User: I have a nanobody designed against a capsid protein from Leuconostoc. How does it sit on its target?

Target sequence: MLDNPDESFLIHQIEVSKSELNDYDTQVYLESETIANVRVDEREVYSGSGSQRQNVANATIYIYAFNQPGRVIDDTWLDAKVTFHGKAYLVKSINTYSQVGVDETYSWELGVI

Starting nanobody: EVKLVESGGGLVQPGGSLRLSCAASGSISNFNIMGWYRQTPGKQRDLVADIDSNGRTYYGDSVKGRFTISRDNTKNTVYLQMNSLKPEDTAVYYCYGLAKNGVQYWGQGTQVTVSS

The predicted pose of the binder on its target:
């Protein structure tokens, strides 16, 4: 099994509002949820090489299952609004990482812009 | 299988300087982030500084302007240059790495003591 990160790494708190379409196919945000004990890394991420290098995130949010009991993060989180330190971001990618030796989630990595 | 080995700790007078090194057994490009935490007895570890694979740096407020983190990919080593050291910088300094899957790796720690 993979080791859990030290708690001193997981000191951030975010507000998340999931996105959905209303009856008129207009995007609306659901009521926000506060998620504590995560890591927010506000450094830009790029993908590709040379002239095709593209900014794919303005921050990365690391969320670990061990301190998020009952948490499910899936594609319904795409385009969710995340607020951190007064800045608003949109979830554009979700990487889910599995535990070793058991069929359980270890962590989620959110790319936000 | 990744090992992180710190060196460069020691005893220094206030106002002095030390340079910590963290050598990785594999390529440091395999880490999204590498850096340093420090811990004093009875306290939680504090982030001192870290550096990402693109060379972008972060510094804790208490060390900003006095400490400089850098990386040398050819030596698979991350450095922490500590200047203008103060007694409150006394701690065990731990190298850490954050792998792409979010797993943390830690060194064994090196003692830094700032005392007259």
């Amino acid at each position: 099994m993979l080791d859990n990160p030290d708690e001193s790494f997981l000191i951030h708190q975010i507000e998340v509002s999931k996105s959905e379409l209303n009856d008129y196919d207009t995007q609306v945000y659901l009521e926000s949820e506060t998620i504590a004990n995560v890591r927010v890394d506000e450094r830009e991420v790029y993908s590709g090489s040379g002239s095709q290098r593209q900014n794919v995130a303005n921050a990365t949010i690391y969320i670990y299952a061990f301190n998020q009991p009952g948490r499910v993060i899936d594609d319904t989180w795409l385009d969710a609004k995340v607020t951190f330190h007064g800045k608003a971001y949109l979830v554009k990618s979700i990487n889910t990482y599995s535990q070793v030796g058991v069929d359980e989630t270890y962590s989620w990595e959110l790319g936000v812009i | 299988e990744v090992k992180l080995v710190e060196s460069g700790g020691g005893l220094v007078q206030p106002g002095g300087s030390l340079r910590l090194s963290c050598a990785a057994s594999g390529s440091i490009s395999n880490f999204n982030i590498m850096g340093w935490y420090r811990q004093t007895p009875g306290k939680q570890r504090d982030l001192v500084a870290d550096i990402d694979s693109n060379g972008r740096t972060y510094y804790g407020d208490s060390v900003k302007g006095r400490f400089t983190i850098s990386r040398d990919n050819t030596k698979n080593t991350v450095y922490l240059q500590m200047n203008s050291l103060k007694p409150e910088d006394t701690a065990v300094y731990y190298c850490y790495g954050l792998a792409k899957n979010g797993v943390q790796y830690w060194g064994q720690g090196t003692q830094v003591t700032v005392s007259s």

Advisor: All structures and outcomes here are computed predictions, not measurements. Numbering runs sequentially along each chain, without an antibody scheme.

The nanobody's CDR3 loop lies against target Leu2, Pro5, Phe9 and several tyrosines, combining nonpolar packing with backbone hydrogen bonds. CDR2 meets a charged patch formed by target Arg39, Arg43 and Glu44. From the framework, Tyr37 rests on target Ser8, and Trp106 on target Asp6.

User: What happens on mutating the binder's aspartate 50 to serine?

Advisor: Asp50 forms salt bridges with target Arg39 and Arg43. The mutant scores far below the starting design, which remains the baseline. The model cannot place it reliably, probably because a small neutral side chain cannot balance the arginines' charge.

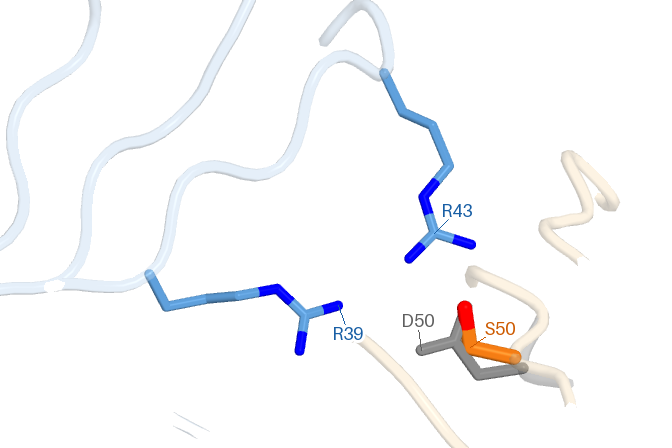
Aspartate 50 to serine, overlaid on the earlier pose by target Arg39 and Arg43, with the old side chain gray, the new orange and target residues blue. Here and below, any dashes link polar atoms that lie close in one sampled model; the text goes by what most predictions agree on, which may be fewer bonds.

User: What about aspartate 52 to methionine with arginine 56 to glycine?

Advisor: Asp52 only grazes target Arg43, while Arg56 packs against target Arg43 and Glu44 and hydrogen-bonds to both through backbone atoms. The pair brings a large predicted loss. No dependable pose emerges. Removing an acid near Arg43 or loosening the loop with glycine could each contribute.

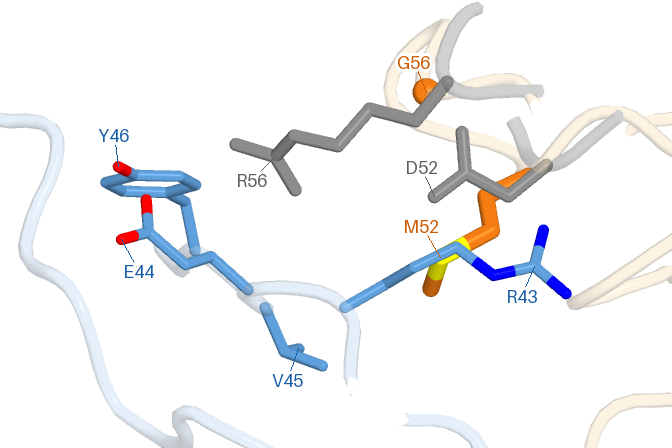
Aspartate 52 to methionine and arginine 56 to glycine, near target Arg43 and Glu44.

User: And arginine 56 to serine with glutamine 104 to aspartate?

Advisor: Arg56 lies along target Arg43 and Glu44; Gln104 rests on target Pro5 and Phe9 and hydrogen-bonds to the Asp6 backbone. This mutant is predicted to impair binding. Ser56 keeps Arg43 but loses Glu44, and Asp104 keeps Pro5 and Asp6 but loses Phe9. A short, charged side chain may suit that aromatic ring poorly, though neither mutation is isolated.

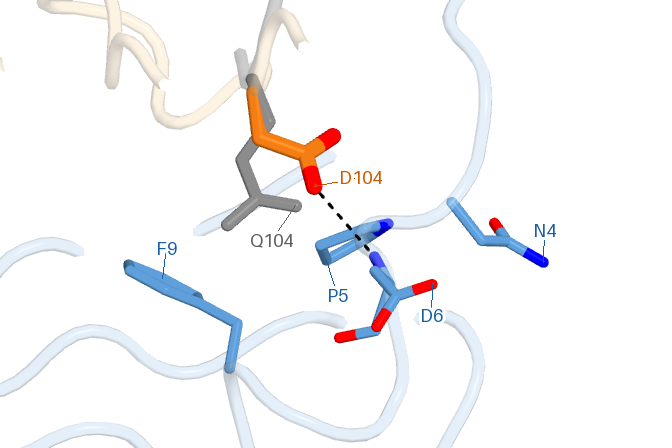
Glutamine 104 to aspartate, with target Pro5, Asp6 and Phe9.

User: How does isoleucine 33 to leucine fare alongside asparagine 54 to serine?

Advisor: Both make only glancing contact, Ile33 in CDR1 with target Asp41 and Arg43, and Asn54 with target Arg53. The mutant scores above the baseline and replaces it. Leu33 now packs against Asp41, while Ser54 has no lasting contact. Leucine's different branching may fit better, although either mutation could supply the gain.

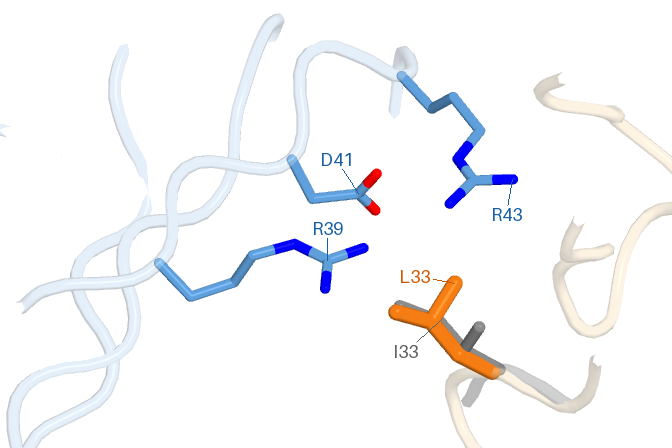
Isoleucine 33 to leucine, with target Arg39, Asp41 and Arg43.

User: What does asparagine 101 to leucine do?

Advisor: Asn101, in CDR3, lies against target Tyr97 and makes a backbone hydrogen bond with target Ser107. The mutation is predicted to destabilize the complex severely, leaving its arrangement uncertain. Leucine could in principle keep a backbone bond, so asparagine's polarity or its influence on loop shape may be what matters.

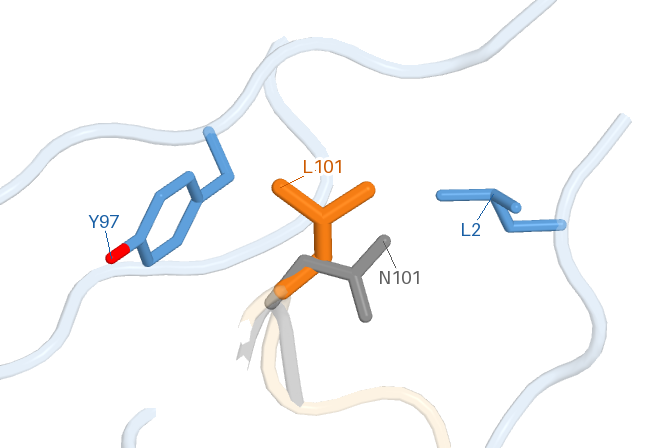
Asparagine 101 to leucine, with target Leu2 and Tyr97.

User: What about arginine 56 to asparagine with tyrosine 58 to phenylalanine?

Advisor: Arg56 contacts target Arg43 and Glu44, and Tyr58 just brushes Arg43. This is a predicted gain, and both mutations join the baseline. Asn56 gives up packing on Glu44 but retains the hydrogen bonds and the packing on Arg43; Phe58 stays peripheral. Less positive charge beside the target's arginines may help, but the phenylalanine's share is unknown.

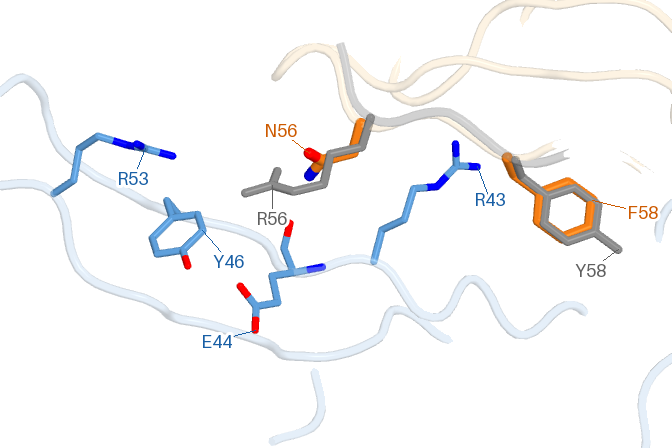
Arginine 56 to asparagine and tyrosine 58 to phenylalanine, near target Arg43 and Glu44.

User: And asparagine 32 to leucine with aspartate 50 to glutamate?

Advisor: Asn32 hydrogen-bonds to target Tyr62. Asp50 pairs with target Arg39 and Arg43, and in this baseline also has a backbone hydrogen bond with Arg43. The mutant scores far below the baseline and has no trustworthy pose. Leucine lacks the hydrogen-bonding amide, and glutamate moves the charge outward; either might be responsible.

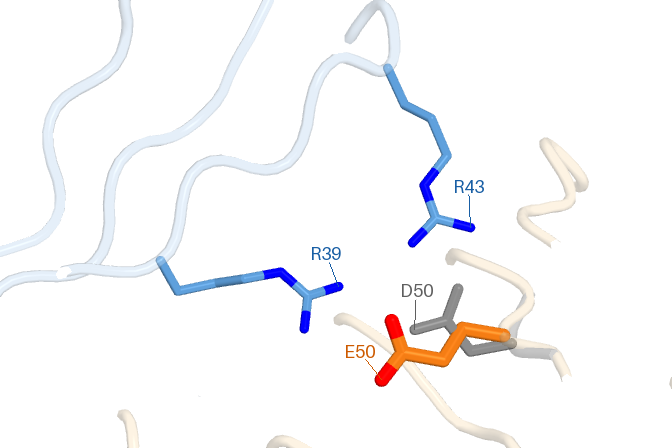
Aspartate 50 to glutamate, overlaid on the earlier pose by target Arg39 and Arg43.

User: How about tyrosine 96 to leucine with valine 103 to methionine?

Advisor: Tyr96 hardly reaches target Arg39, while Val103 nestles against target Leu2 and Tyr106. The result is a predicted loss. Leu96 picks up target Phe9, Met103 trades Tyr106 for target Asp3, and binder Arg45 gains a salt bridge to target Asp6. However, binder Leu33 leaves target Asp41, and the backbone bonds from binder Asp50 to target Arg43 and binder Lys100 to target Tyr97 disappear. The new contacts apparently do not repay that disruption.

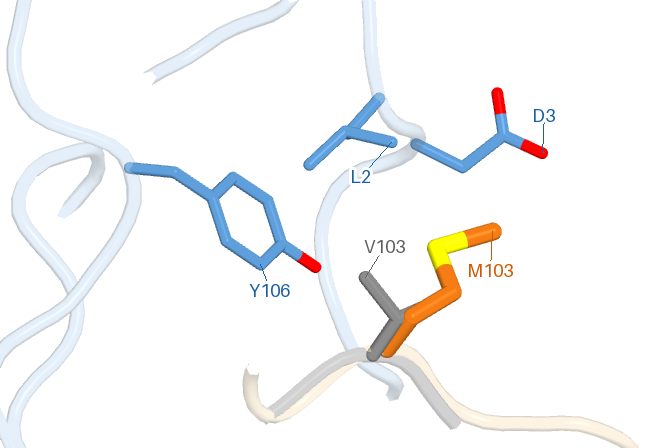
Valine 103 to methionine, with target Leu2, Asp3 and Tyr106.

User: What comes of leucine 98 to histidine with lysine 100 to arginine?

Advisor: Leu98 sits against target Phe9 and Tyr62, and Lys100 has its backbone bond with target Tyr97. These mutations are predicted to impair binding sharply. His98 loses Phe9 and hydrogen-bonds to target Glu109, while Arg100 only skims Tyr97.

The nanobody shifts, bringing its Gln44, Phe58 and Trp106 onto target Ile11, Arg43 and Phe9, respectively. Binder Leu33 and Tyr37 lose their packing, and Asp50 its salt bridge to target Arg39. A polar residue at 98 may pull the interface out of register, though Arg100 could contribute.

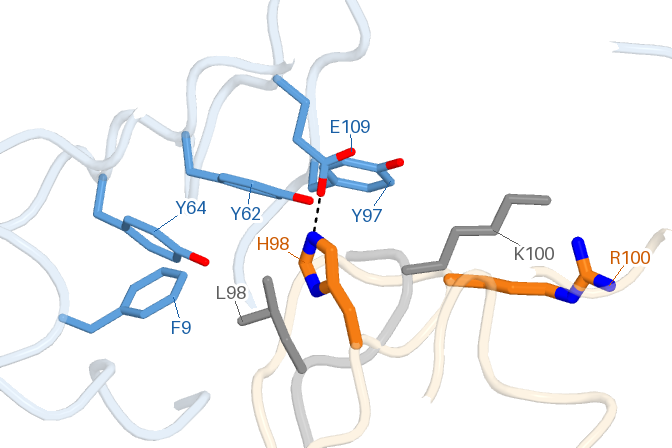
Leucine 98 to histidine and lysine 100 to arginine, with target Phe9, Tyr62, Tyr97 and Glu109.

User: And aspartate 50 to isoleucine with threonine 57 to tyrosine?

Advisor: Asp50 engages target Arg39 and Arg43, whereas Thr57 scarcely meets Arg43. The predicted loss is large, and the model settles on no clear placement. Putting a hydrocarbon against the arginines is a plausible cause, with the tyrosine's effect unresolved.

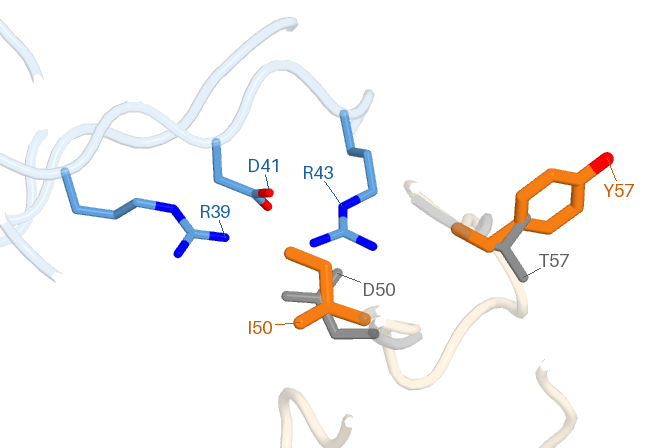
Aspartate 50 to isoleucine and threonine 57 to tyrosine, overlaid on the earlier pose by target Arg39, Asp41 and Arg43.

User: What does leucine 98 to tyrosine do?

Advisor: Leu98 packs against the rings of target Phe9 and Tyr62. By the model, the mutant is much less likely to bind. Its pose is unreliable, but taken with the histidine mutant, this suggests a site that prefers a compact aliphatic side chain to a rigid, partly polar ring.

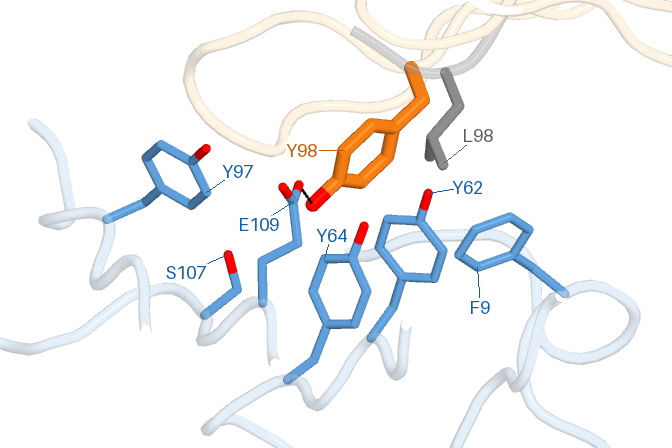
Leucine 98 to tyrosine, with target Phe9, Tyr62, Tyr64 and Glu109.

User: How about asparagine 56 to aspartate with lysine 100 to valine?

Advisor: Asn56 contacts target Arg43 and the Glu44 backbone; Lys100 makes a backbone bond with target Tyr97. The mutant scores about level with the baseline and is not carried forward. Asp56 holds Arg43 but drops the Glu44 bond, and Val100 keeps the Tyr97 bond. Position 100 may therefore work mainly through its backbone, unless opposing effects cancel.

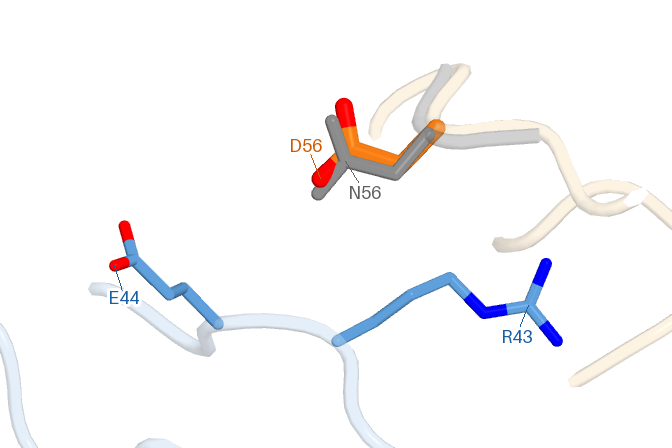
Asparagine 56 to aspartate, with target Arg43 and Glu44.

User: What about aspartate 50 to glutamate alone?

Advisor: Asp50 bridges target Arg39 and Arg43. This mutation by itself is predicted to destabilize the complex greatly, and no convincing pose remains. Since the charge is unchanged, the salt bridges seem to depend on aspartate's shorter reach as well.

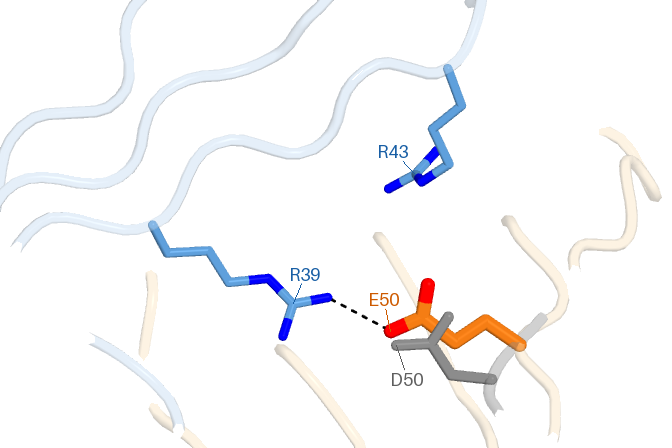
Aspartate 50 to glutamate, with target Arg39 and Arg43.

User: And serine 54 to aspartate?

Advisor: Ser54 has no consistent partner on the target. Predicted binding is essentially unchanged, so the baseline keeps serine. Asp54 does form a salt bridge with target Arg53, but at the interface's edge that pairing may barely repay the cost of displacing water.

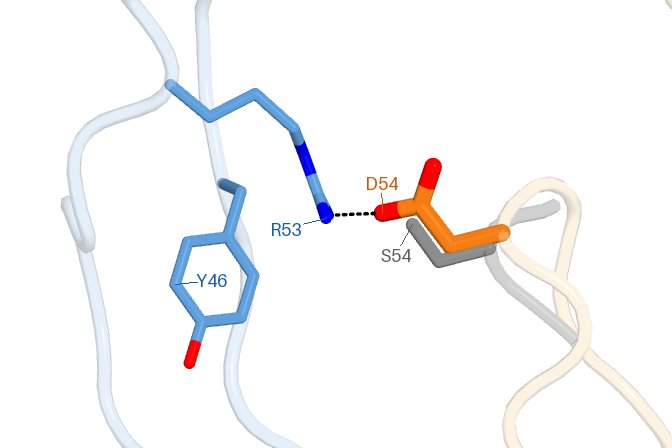
Serine 54 to aspartate, with target Tyr46 and Arg53.

User: What happens with glutamine 104 to leucine?

Advisor: Gln104 lies on target Pro5 and Phe9 and hydrogen-bonds to the Asp6 backbone. The mutation is predicted to improve binding and enters the baseline. Leu104 keeps Pro5 and Phe9 without the hydrogen bond, and binder Tyr37 no longer rests on target Ser8. A nonpolar match to those rings probably outweighs the lost contacts.

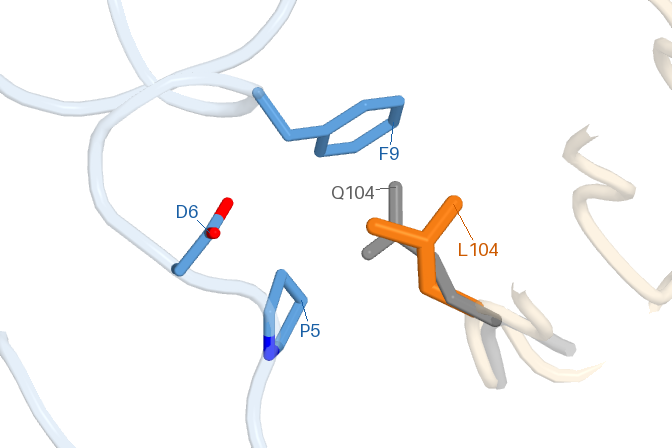
Glutamine 104 to leucine, with target Pro5, Asp6 and Phe9.

User: How does aspartate 52 to leucine fare?

Advisor: Asp52 makes only faint contact with target Arg43 and Glu44. The mutant scores far below the baseline. Leu52 actually packs against Arg43, so the contacts do not explain the drop. Aspartate may offer longer-range attraction or support CDR2's shape, which would also fit the earlier methionine mutant.

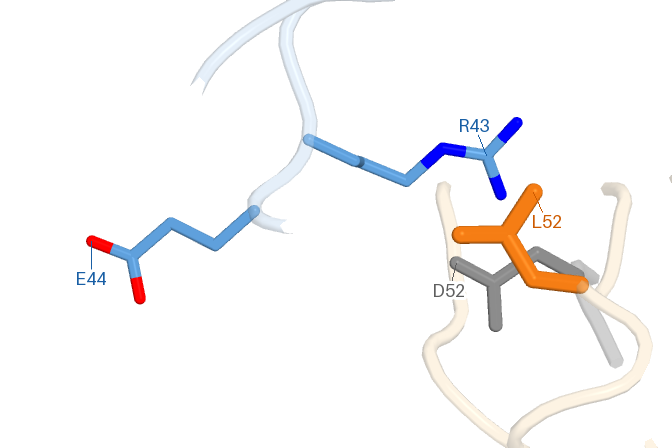
Aspartate 52 to leucine, with target Arg43 and Glu44.

User: And leucine 33 to lysine with phenylalanine 58 to glutamate?

Advisor: Leu33 rests on target Asp41, and Phe58 lightly touches target Arg43. The pair gives a large predicted loss, with no well-defined complex. Lysine might pair with Asp41, but it would also approach target Arg39 and Arg43. That possible repulsion cannot be separated from the effect of Glu58.

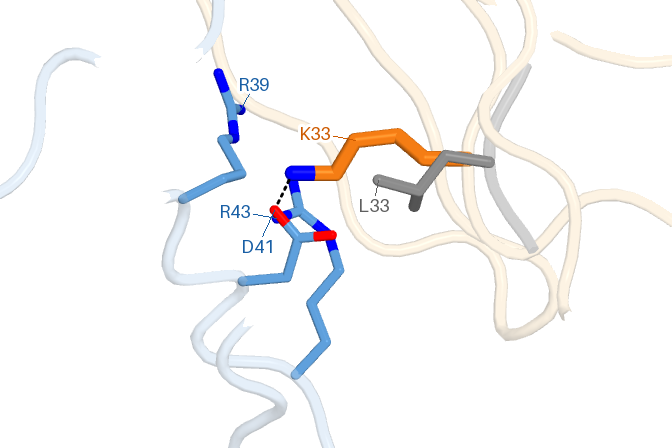
Leucine 33 to lysine, with target Arg39, Asp41 and Arg43.

User: Which design comes out best overall?

Advisor: The best carries isoleucine 33 to leucine, asparagine 54 to serine, arginine 56 to asparagine, tyrosine 58 to phenylalanine and glutamine 104 to leucine. It scores far above the start, and its interface is predicted with confidence.

Its sequence: EVKLVESGGGLVQPGGSLRLSCAASGSISNFNLMGWYRQTPGKQRDLVADIDSSGNTFYGDSVKGRFTISRDNTKNTVYLQMNSLKPEDTAVYYCYGLAKNGVLYWGQGTQVTVSS

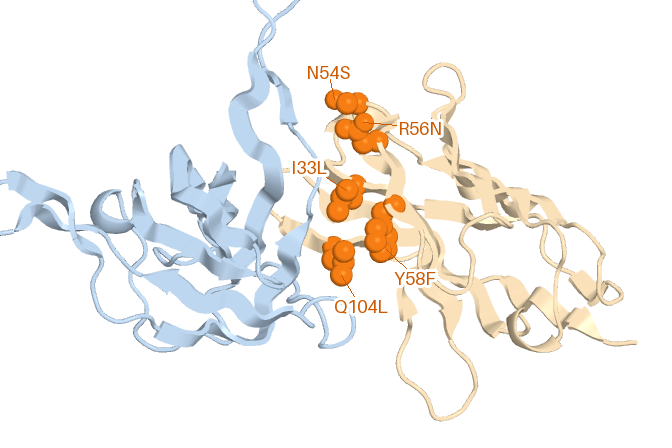
The final complex, with the target pale blue, the binder pale orange and side chains that differ from the start as orange spheres.

User: What does this target want from a binder?

Advisor: At the charged patch, the predictions favor aspartate at binder position 50, with both the charge and the length to engage target Arg39 and Arg43. They also favor keeping binder Asp52 despite its sparse contacts. Leucine at 33 against target Asp41 and asparagine at 56 along target Arg43 and Glu44 fit well, though each arrives with a second mutation.

In CDR3, they favor aliphatic side chains: Leu98 on target Phe9 and Tyr62, Val103 on target Leu2 and Tyr106, and Leu104 on target Pro5 and Phe9. Between them, binder residues 100 to 102 make backbone hydrogen bonds with target Tyr97, Ser107 and Tyr64, with asparagine preferred to leucine at 101. Binder positions 54 and 100 appear more tolerant.

The predictions argue against replacing Asp50, even with glutamate, putting a hydrophobic residue at 52 or placing a ring at 98. Less certainly, they disfavor lysine at 33, aspartate at 104 and any new contact that displaces the existing ones.